# Mutating a nanobody against a putative pterin-4-alpha-carbinolamine dehydratase

Target, a putative pterin-4-alpha-carbinolamine dehydratase from Burkholderiales: MEGERAYTDSEIEVQLSELAGWSFRHGAIERTYAFRDYHDTIAFVNALAWMVHSEDHHPDLQVGYNRCAVRWNTHSVGGVSENDFVCAAKSDAVFARALG

Starting nanobody: QVQLQESGGGLVQAGGSLRLSCTTSGLTFKTYVISWFRQAPGEEREFVGAITSVYSITDYADSVKGRFTISRDNAKNTFYLQMNSLKTEDTAVYYCAAVVFSSDSTGPPKTYWGQGTQVTVSS

Folding the sequences together gives this model.
């Protein structure tokens, strides 16, 4: 199954070059989404929760009034896997979906 | 500046097919999401589907999954929404939108909308 190994730091940096706004920190890839207000922030959190439930892979979230930090890693491999990068791209898509 | 223009809307009978186009200009960024939305009169705008610039990941609303497909033609700077097995409840104005992400991400990503194209599905 693709994504079942931890990427090296250099592999992570290569992948992050394609994901504007995502960075590698403390064993995870992370980005923070900003919103106009709390309603939009919670709408994003709810939409993300539905996506991650169906994916059987969960990020760590830090939710504020008008922002949400999203962190992806894969505990089973002890690091960042291919699936974390795919989920990061899906998180960006969830953000775009919440515009509606 | 980023601009989006939808085309390909029209009148079609239920069960039929239609392909919408979203032609982009000024979209020079690496990381963005192209989304399709629709809005029927008196209804809230509804998500239809999206494709990411990175990895070309698609996602669809449950109401269109299996019937609608998003694709892209980079040479023409165009994204497509192929709509098959159309139903009368698919009648709406369809919009494409781009959400552009930058490495300087302290503020909200920038969002650009097209003007919309009408799709009418008759019985």
């Amino acid at each position: 199954m693709e994504g079942e190994r931890a990427y090296t730091d250099s592999e992570i940096e290569v992948q992050l070059s394609e994901l504007a706004g995502w960075s590698f920190r403390h064993g995870a890839i992370e980005r923070t989404y900003a919103f106009r207000d709390y309603h939009d922030t919670i709408a994003f959190v709810n939409a993300l929760a539905w996506m991650v439930h169906s994916e059987d892979h969960h990020p760590d979230l830090q939710v504020g009034y008008n922002r949400c930090a999203v962190r992806w890693n894969t505990h089973s491999v002890g690091g960042v896997s291919e699936n974390d990068f795919v989920c990061a791209a899906k998180s960006d898509a969830v953000f775009a979906r919440a515009l509606g | 500046q980023v601009q989006l223009q939808e085309s390909g809307g029209g009148l079609v009978q239920a069960g039929g097919s239609l392909r919408l186009s979203c032609t982009t200009s000024g979209l020079t960024f690496k990381t963005y999401v192209i989304s399709w939305f629709r809005q029927a009169p008196g209804e809230e705008r509804e998500f239809v589907g999206a494709i990411t610039s990175v990895y070309s990941i698609t996602d669809y609303a449950d109401s269109v999954k299996g019937r609608f497909t998003i694709s892209r033609d980079n040479a023409k700077n165009t994204f497509y929404l192929q709509m098959n097995s159309l139903k009368t409840e698919d009648t709406a104005v369809y919009y494409c939108a781009a959400v552009v992400f930058s490495s300087d991400s302290t503020g909200p990503p920038k969002t650009y909308w097209g003007q919309g194209t009408q799709v009418t599905v008759s019985s």

The site centres on the target's C-terminal helix, from Phe85 to Leu99, where hydrophobic side chains mix with charged Lys90, Asp92 and Arg97. The target's Gln15 to Gly21 stretch lies alongside. Numbering is sequential along each chain, not by an antibody scheme, and every mutation is in the nanobody.

All structures and outcomes here are predicted rather than measured. Each variant is built on and compared with the baseline, the best design so far.

## Ser105Ala

Ser105 in CDR3 only grazes target Arg31 and Thr32. With alanine there, predicted binding is about the same, and the baseline stands. Ala105 makes no consistent contact, which suggests the serine hydroxyl contributes little.

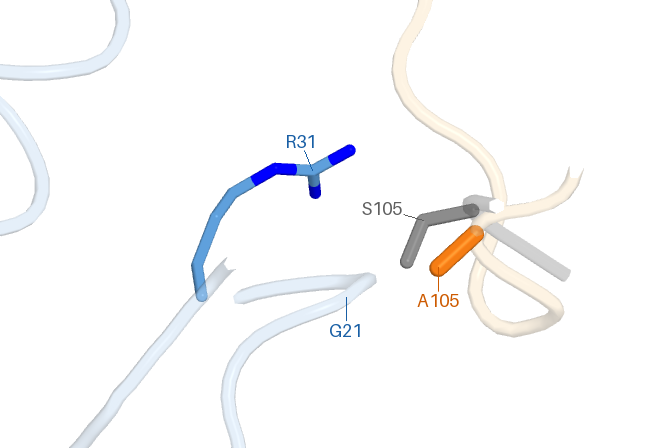
Ser105Ala, with the old side chain in gray, the new one in orange, and target Gly21 and Arg31 in blue. These views use one predicted model apiece and draw its polar contacts as dashes; the text goes by what most predictions agree on, which may be fewer bonds.

## Phe101Ile

The ring of Phe101, also in CDR3, rests against target Asp92 and Phe95. Isoleucine is expected to reduce affinity sharply and is not kept. The variant has no reliable bound pose to inspect, but a shorter, branched side chain plausibly cannot replace the broad aromatic face.

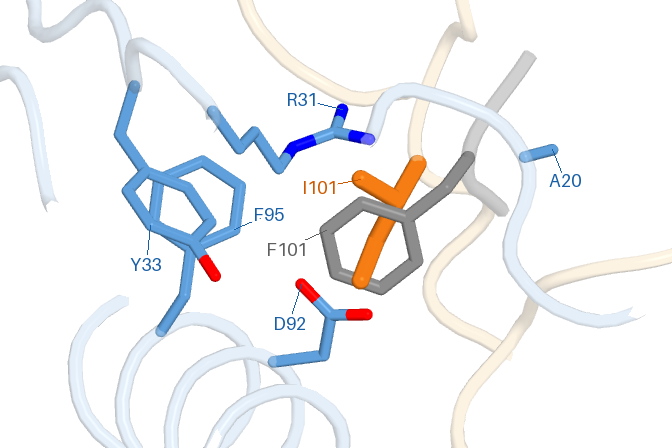
Phe101Ile beside target Ala20, Arg31, Tyr33, Asp92 and Phe95.

## Asp59Asn

Asp59 in CDR2 forms a salt bridge with target Arg97. Predicted affinity falls with asparagine, so aspartate stays.

Asn59 hardly reaches Arg97. Elsewhere, nanobody Ser102 gains a backbone hydrogen bond with target Gly21, but nanobody Lys30 and Tyr55 lose their contacts with target Glu18 and Ala89, respectively. The likely problem is that asparagine gives up the charge without adding any packing surface.

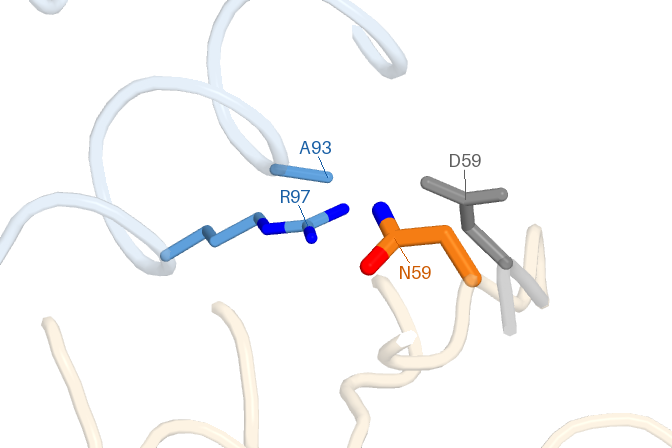
Asp59Asn with target Ala93 and Arg97.

## Tyr55Leu

Tyr55 in CDR2 hydrogen-bonds to target Gln15 and lies against Phe85, Val86 and Ala89 on the helix. With leucine, predicted binding is much weaker, and the baseline is unchanged. No dependable pose emerges. With its starting neighbours, this loop may need the tyrosine's reach or hydrogen bond to seat itself.

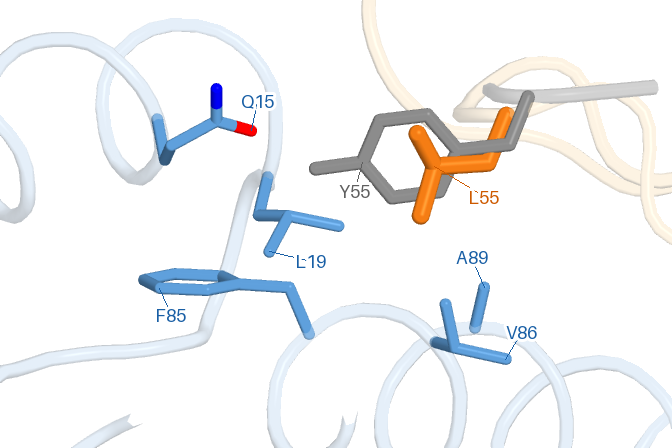
Tyr55Leu among target Gln15, Leu19, Phe85, Val86 and Ala89.

## Ser35Asp and Ser103Pro

Ser35 in CDR1 brushes target Ala96, while Ser103 in CDR3 brushes target Ala20 and Gly21. Together, the mutations are expected to hurt badly, and both are dropped.

The nanobody can no longer be placed with confidence. Aspartate could bury a charge near a nonpolar surface, or proline could distort CDR3, but the two effects cannot be separated.

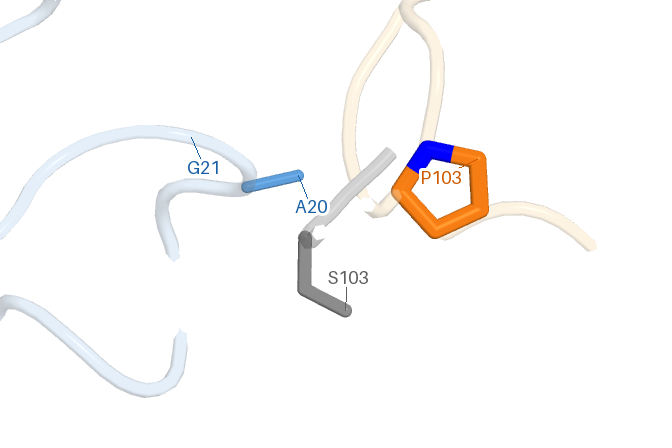
Ser103Pro next to target Ala20 and Gly21.

## Val54Phe

Val54 in CDR2 touches target Glu18 and Leu19. Predicted affinity rises with phenylalanine, and this variant becomes the baseline.

Phe54 keeps both contacts and adds target Gln15 and Phe85, so the larger ring probably helps by bridging the two halves of the site. Its neighbours adjust too. Nanobody Tyr55 leaves target Phe85 and Ala89 to pack and hydrogen-bond with target Glu82. Nanobody Thr31 gains target Leu19, while nanobody Ile57 loses target Val86.

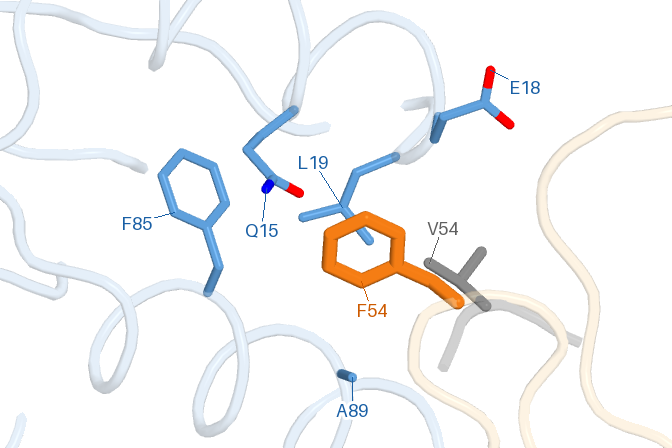
Val54Phe with target Gln15, Glu18, Leu19, Phe85 and Ala89.

## Thr52Lys

Thr52 in CDR2 sits against target Ala93. With lysine, the modelled interface deteriorates severely, so threonine is retained. There is no trustworthy pose, but a long, charged side chain probably finds neither room nor enough water this close to the helix.

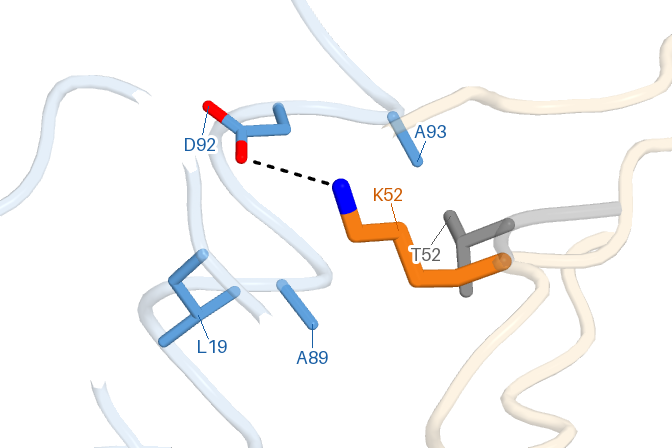
Thr52Lys facing target Leu19, Ala89, Asp92 and Ala93.

## Phe101Ile on the Phe54 baseline

In this background, nanobody Phe101 still contacts target Asp92 and Phe95. Isoleucine again makes predicted binding far weaker and is discarded.

This time there is a pose to read: Ile101 keeps Asp92 but loses Phe95. CDR1 also loosens, giving up contacts with target Glu18, Leu19 and Asp92, and a new backbone hydrogen bond from nanobody Ser102 to target Arg31 does not compensate. The ring appears both to cover Phe95 and to help position the neighbouring loop.

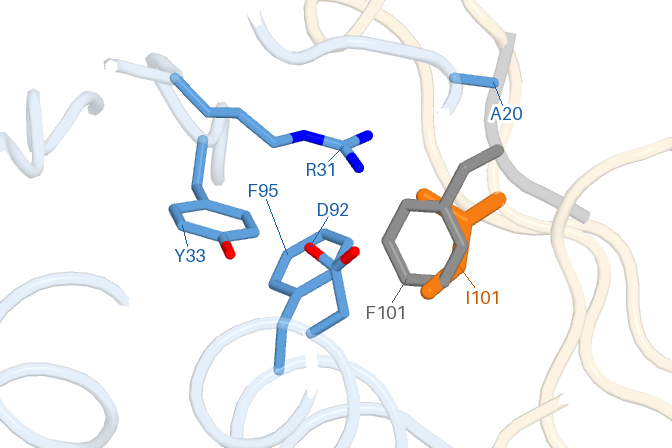
Phe101Ile in the Phe54 background, with target Ala20, Arg31, Tyr33, Asp92 and Phe95.

## Phe54His and Ser102Asn

Nanobody Phe54 spans target Gln15, Glu18, Leu19 and Phe85, whereas Ser102 in CDR3 just skims target Ala20, Gly21 and Arg31. Predicted affinity falls steeply for the pair, and neither is carried forward.

His54 hydrogen-bonds to Gln15 and keeps Glu18 and Leu19, but loses Phe85. Nanobody Tyr55 shifts from target Glu82 back to Phe85, and Asn102 remains peripheral. Losing the hydrophobic bridge is a reasonable explanation, although Asn102 may share the blame.

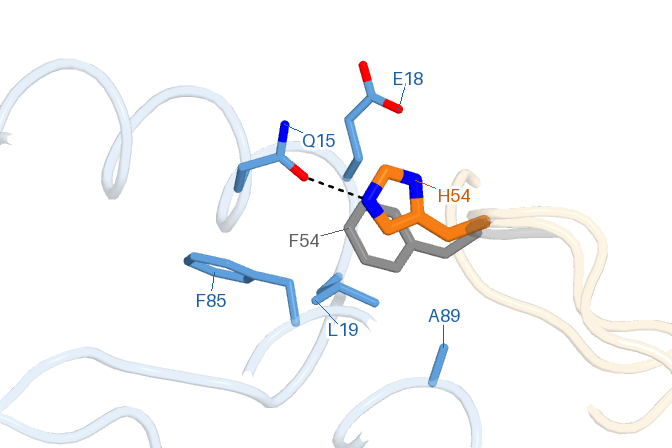
Phe54His with target Gln15, Glu18, Leu19, Phe85 and Ala89.

## Tyr55Leu and Ile57Val

In CDR2, Tyr55 now hydrogen-bonds to target Glu82 and leans on both Glu82 and Val86, while Ile57 touches target Lys90. The double mutation is expected to enhance affinity and becomes the baseline.

Leu55 settles against target Phe85 and Val86, and Val57 against target Ala89 and Lys90, though nanobody Thr52 loses target Ala93. Compact aliphatic groups seem to suit this part of the helix. Yet Tyr55Leu alone is predicted to be very damaging in the starting design. Phe54 may now supply the anchoring, Val57 may let the loop fit differently, or both may matter.

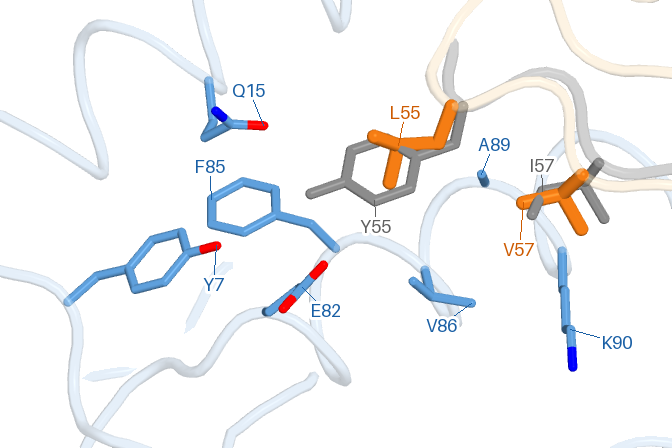
Tyr55Leu and Ile57Val with target Tyr7, Gln15, Glu82, Phe85, Val86, Ala89 and Lys90.

## Asp59Tyr

In the current baseline, nanobody Asp59 has only a glancing contact with target Arg97. The modelled interface improves with tyrosine, which joins the baseline.

Tyr59 covers target Met51, Ala93, Val94 and Arg97, and also hydrogen-bonds to that arginine. The gain likely comes from exchanging an underused charge for a side chain that reaches a hydrophobic patch, something the earlier asparagine does not offer.

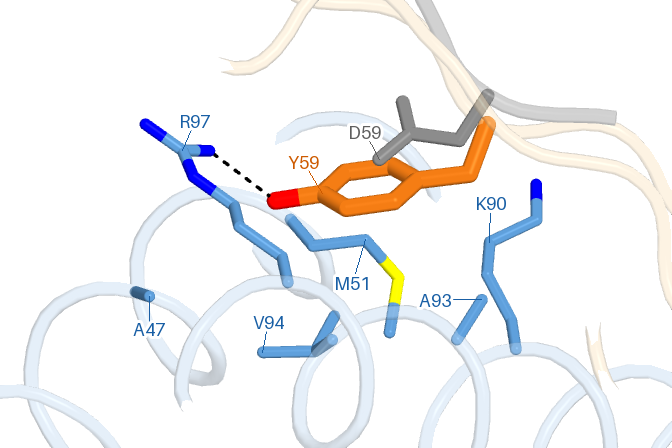
Asp59Tyr with target Ala47, Met51, Lys90, Ala93, Val94 and Arg97.

## Lys30Arg

Lys30 in CDR1 makes a salt bridge with target Glu18. Arginine leaves predicted affinity essentially level, so lysine stays. Arg30 has no lasting target contact, which implies that the bridge is worth little, as is common for ion pairs exposed to water.

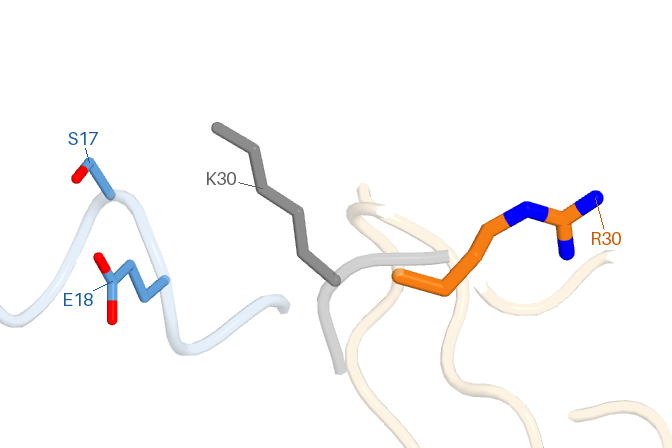
Lys30Arg near target Ser17 and Glu18.

## Thr31Tyr and Tyr59Asp

Thr31 in CDR1 hydrogen-bonds to the target backbone at Glu18 and Ala20 and nestles against Leu19 and Ala20. Nanobody Tyr59 covers the target's Met51, Ala93, Val94 and Arg97 patch. Mutating both is expected to reduce affinity greatly, and the baseline holds.

Tyr31 keeps the packing and adds a hydrogen-bonded contact with target Asp92, but forfeits the backbone bonds. Asp59 scarcely meets Arg97, and nanobody Val33 and Val99 lose target Asp92 and Leu99, respectively. Reversing Asp59Tyr probably explains part of the drop, so the effect of Tyr31 alone is unknown.

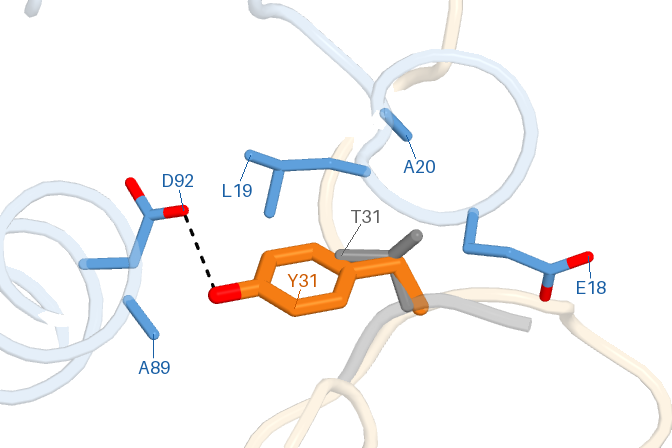
Thr31Tyr with target Glu18, Leu19, Ala20, Ala89 and Asp92.

## Tyr59Met

Nanobody Tyr59 lies across target Met51, Ala93 and Val94 and both packs against and hydrogen-bonds to target Arg97. Predicted binding is comparable with methionine, and tyrosine remains in the baseline.

Met59 contacts only Ala93 and Val94. Hydrophobic coverage of these residues may therefore be what counts, with the ring and its hydrogen bond dispensable.

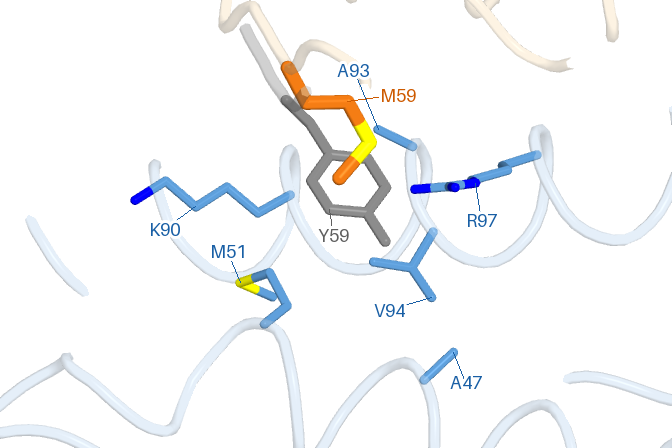
Tyr59Met with target Ala47, Met51, Lys90, Ala93, Val94 and Arg97.

## Thr111Ala

Thr111 in CDR3 makes marginal contact with target Leu99. Alanine is expected neither to help nor to hurt, and is not adopted. Ala111 has no regular partner on the target, consistent with a position at the edge of the interface.

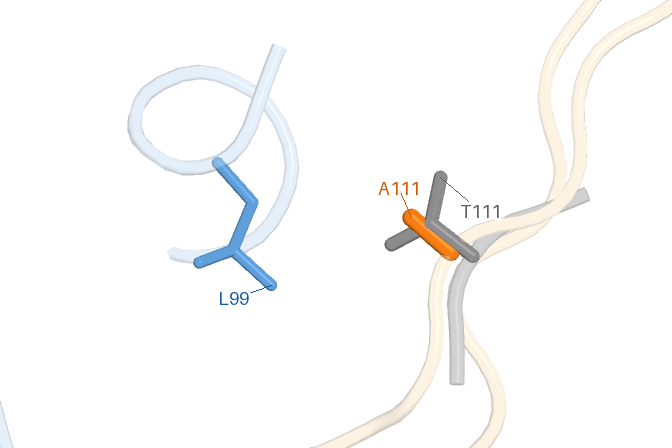
Thr111Ala beside target Leu99.

## Lys30His and Val57Tyr

Nanobody Lys30 pairs with target Glu18, and nanobody Val57 fits against target Val86, Ala89 and Lys90. Predicted binding is much weaker with these mutations, so neither is kept.

His30 loses the salt bridge. Tyr57 keeps Lys90 and reaches target Ala93, but leaves Val86 and Ala89. Nanobody Thr52 also moves from Ala89 to Ala93, and framework Trp113 loses target Gly100. Since Lys30Arg sheds the same bridge at no apparent cost, tyrosine's bulk is the likelier cause, though it is not tested alone.

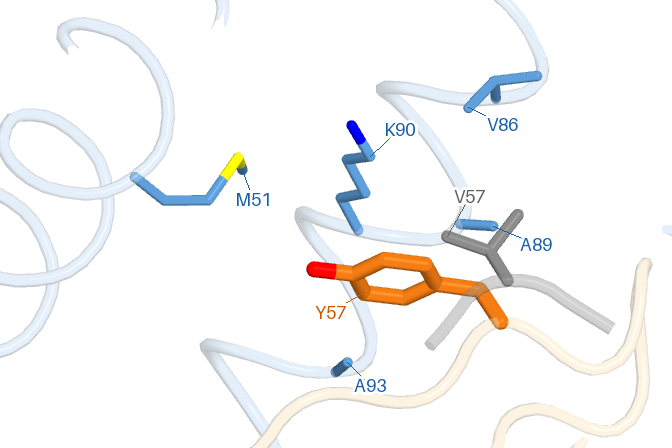
Val57Tyr with target Met51, Val86, Ala89, Lys90 and Ala93.

## The final design and what the target wants

The best design carries Val54Phe, Tyr55Leu, Ile57Val and Asp59Tyr, all in CDR2. Its predicted binding is far stronger than that of the starting nanobody, and its interface is modelled with confidence.

Final nanobody: QVQLQESGGGLVQAGGSLRLSCTTSGLTFKTYVISWFRQAPGEEREFVGAITSFLSVTYYADSVKGRFTISRDNAKNTFYLQMNSLKTEDTAVYYCAAVVFSSDSTGPPKTYWGQGTQVTVSS

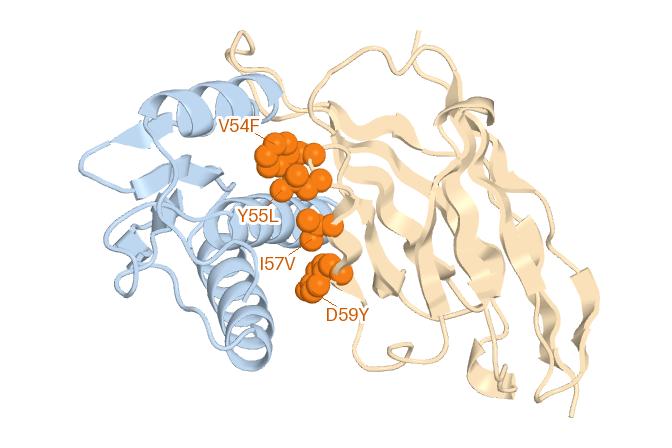
The final complex, with the target in pale blue, the nanobody in pale orange and the mutated side chains as orange spheres.

The predictions favor a hydrophobic CDR2 fitted along the target's C-terminal helix. Nanobody position 54 does best with a nonpolar aromatic ring linking target Leu19 and Phe85. With that ring present, Leu55 and Val57 are favored as a pair against the target's Phe85 to Lys90 stretch. Position 59 suits a side chain that can cover target Ala93 and Val94, and either tyrosine or methionine serves.

In the other loops, the predictions favor keeping Phe101 against target Phe95 and, less certainly, Thr31 with its hydrogen bonds to the target backbone. Nanobody Val33, Val99, Pro109 and several framework residues complete the contact with the helix and its end, but remain untested. Positions 30, 105 and 111 tolerate the single mutations tried, without predicted gain.

The modelled results argue against lysine at 52, isoleucine at 101, asparagine in place of a salt-bridged Asp59, and Leu55 in the otherwise unchanged starting loop. Paired mutations also cast suspicion on histidine at 54, bulky rings at 31 and 57, aspartate at 35 and proline at 103. Overall, the predictions favor added bulk where it reaches a hydrophobic patch, and compact side chains where the nanobody already lies close to the helix.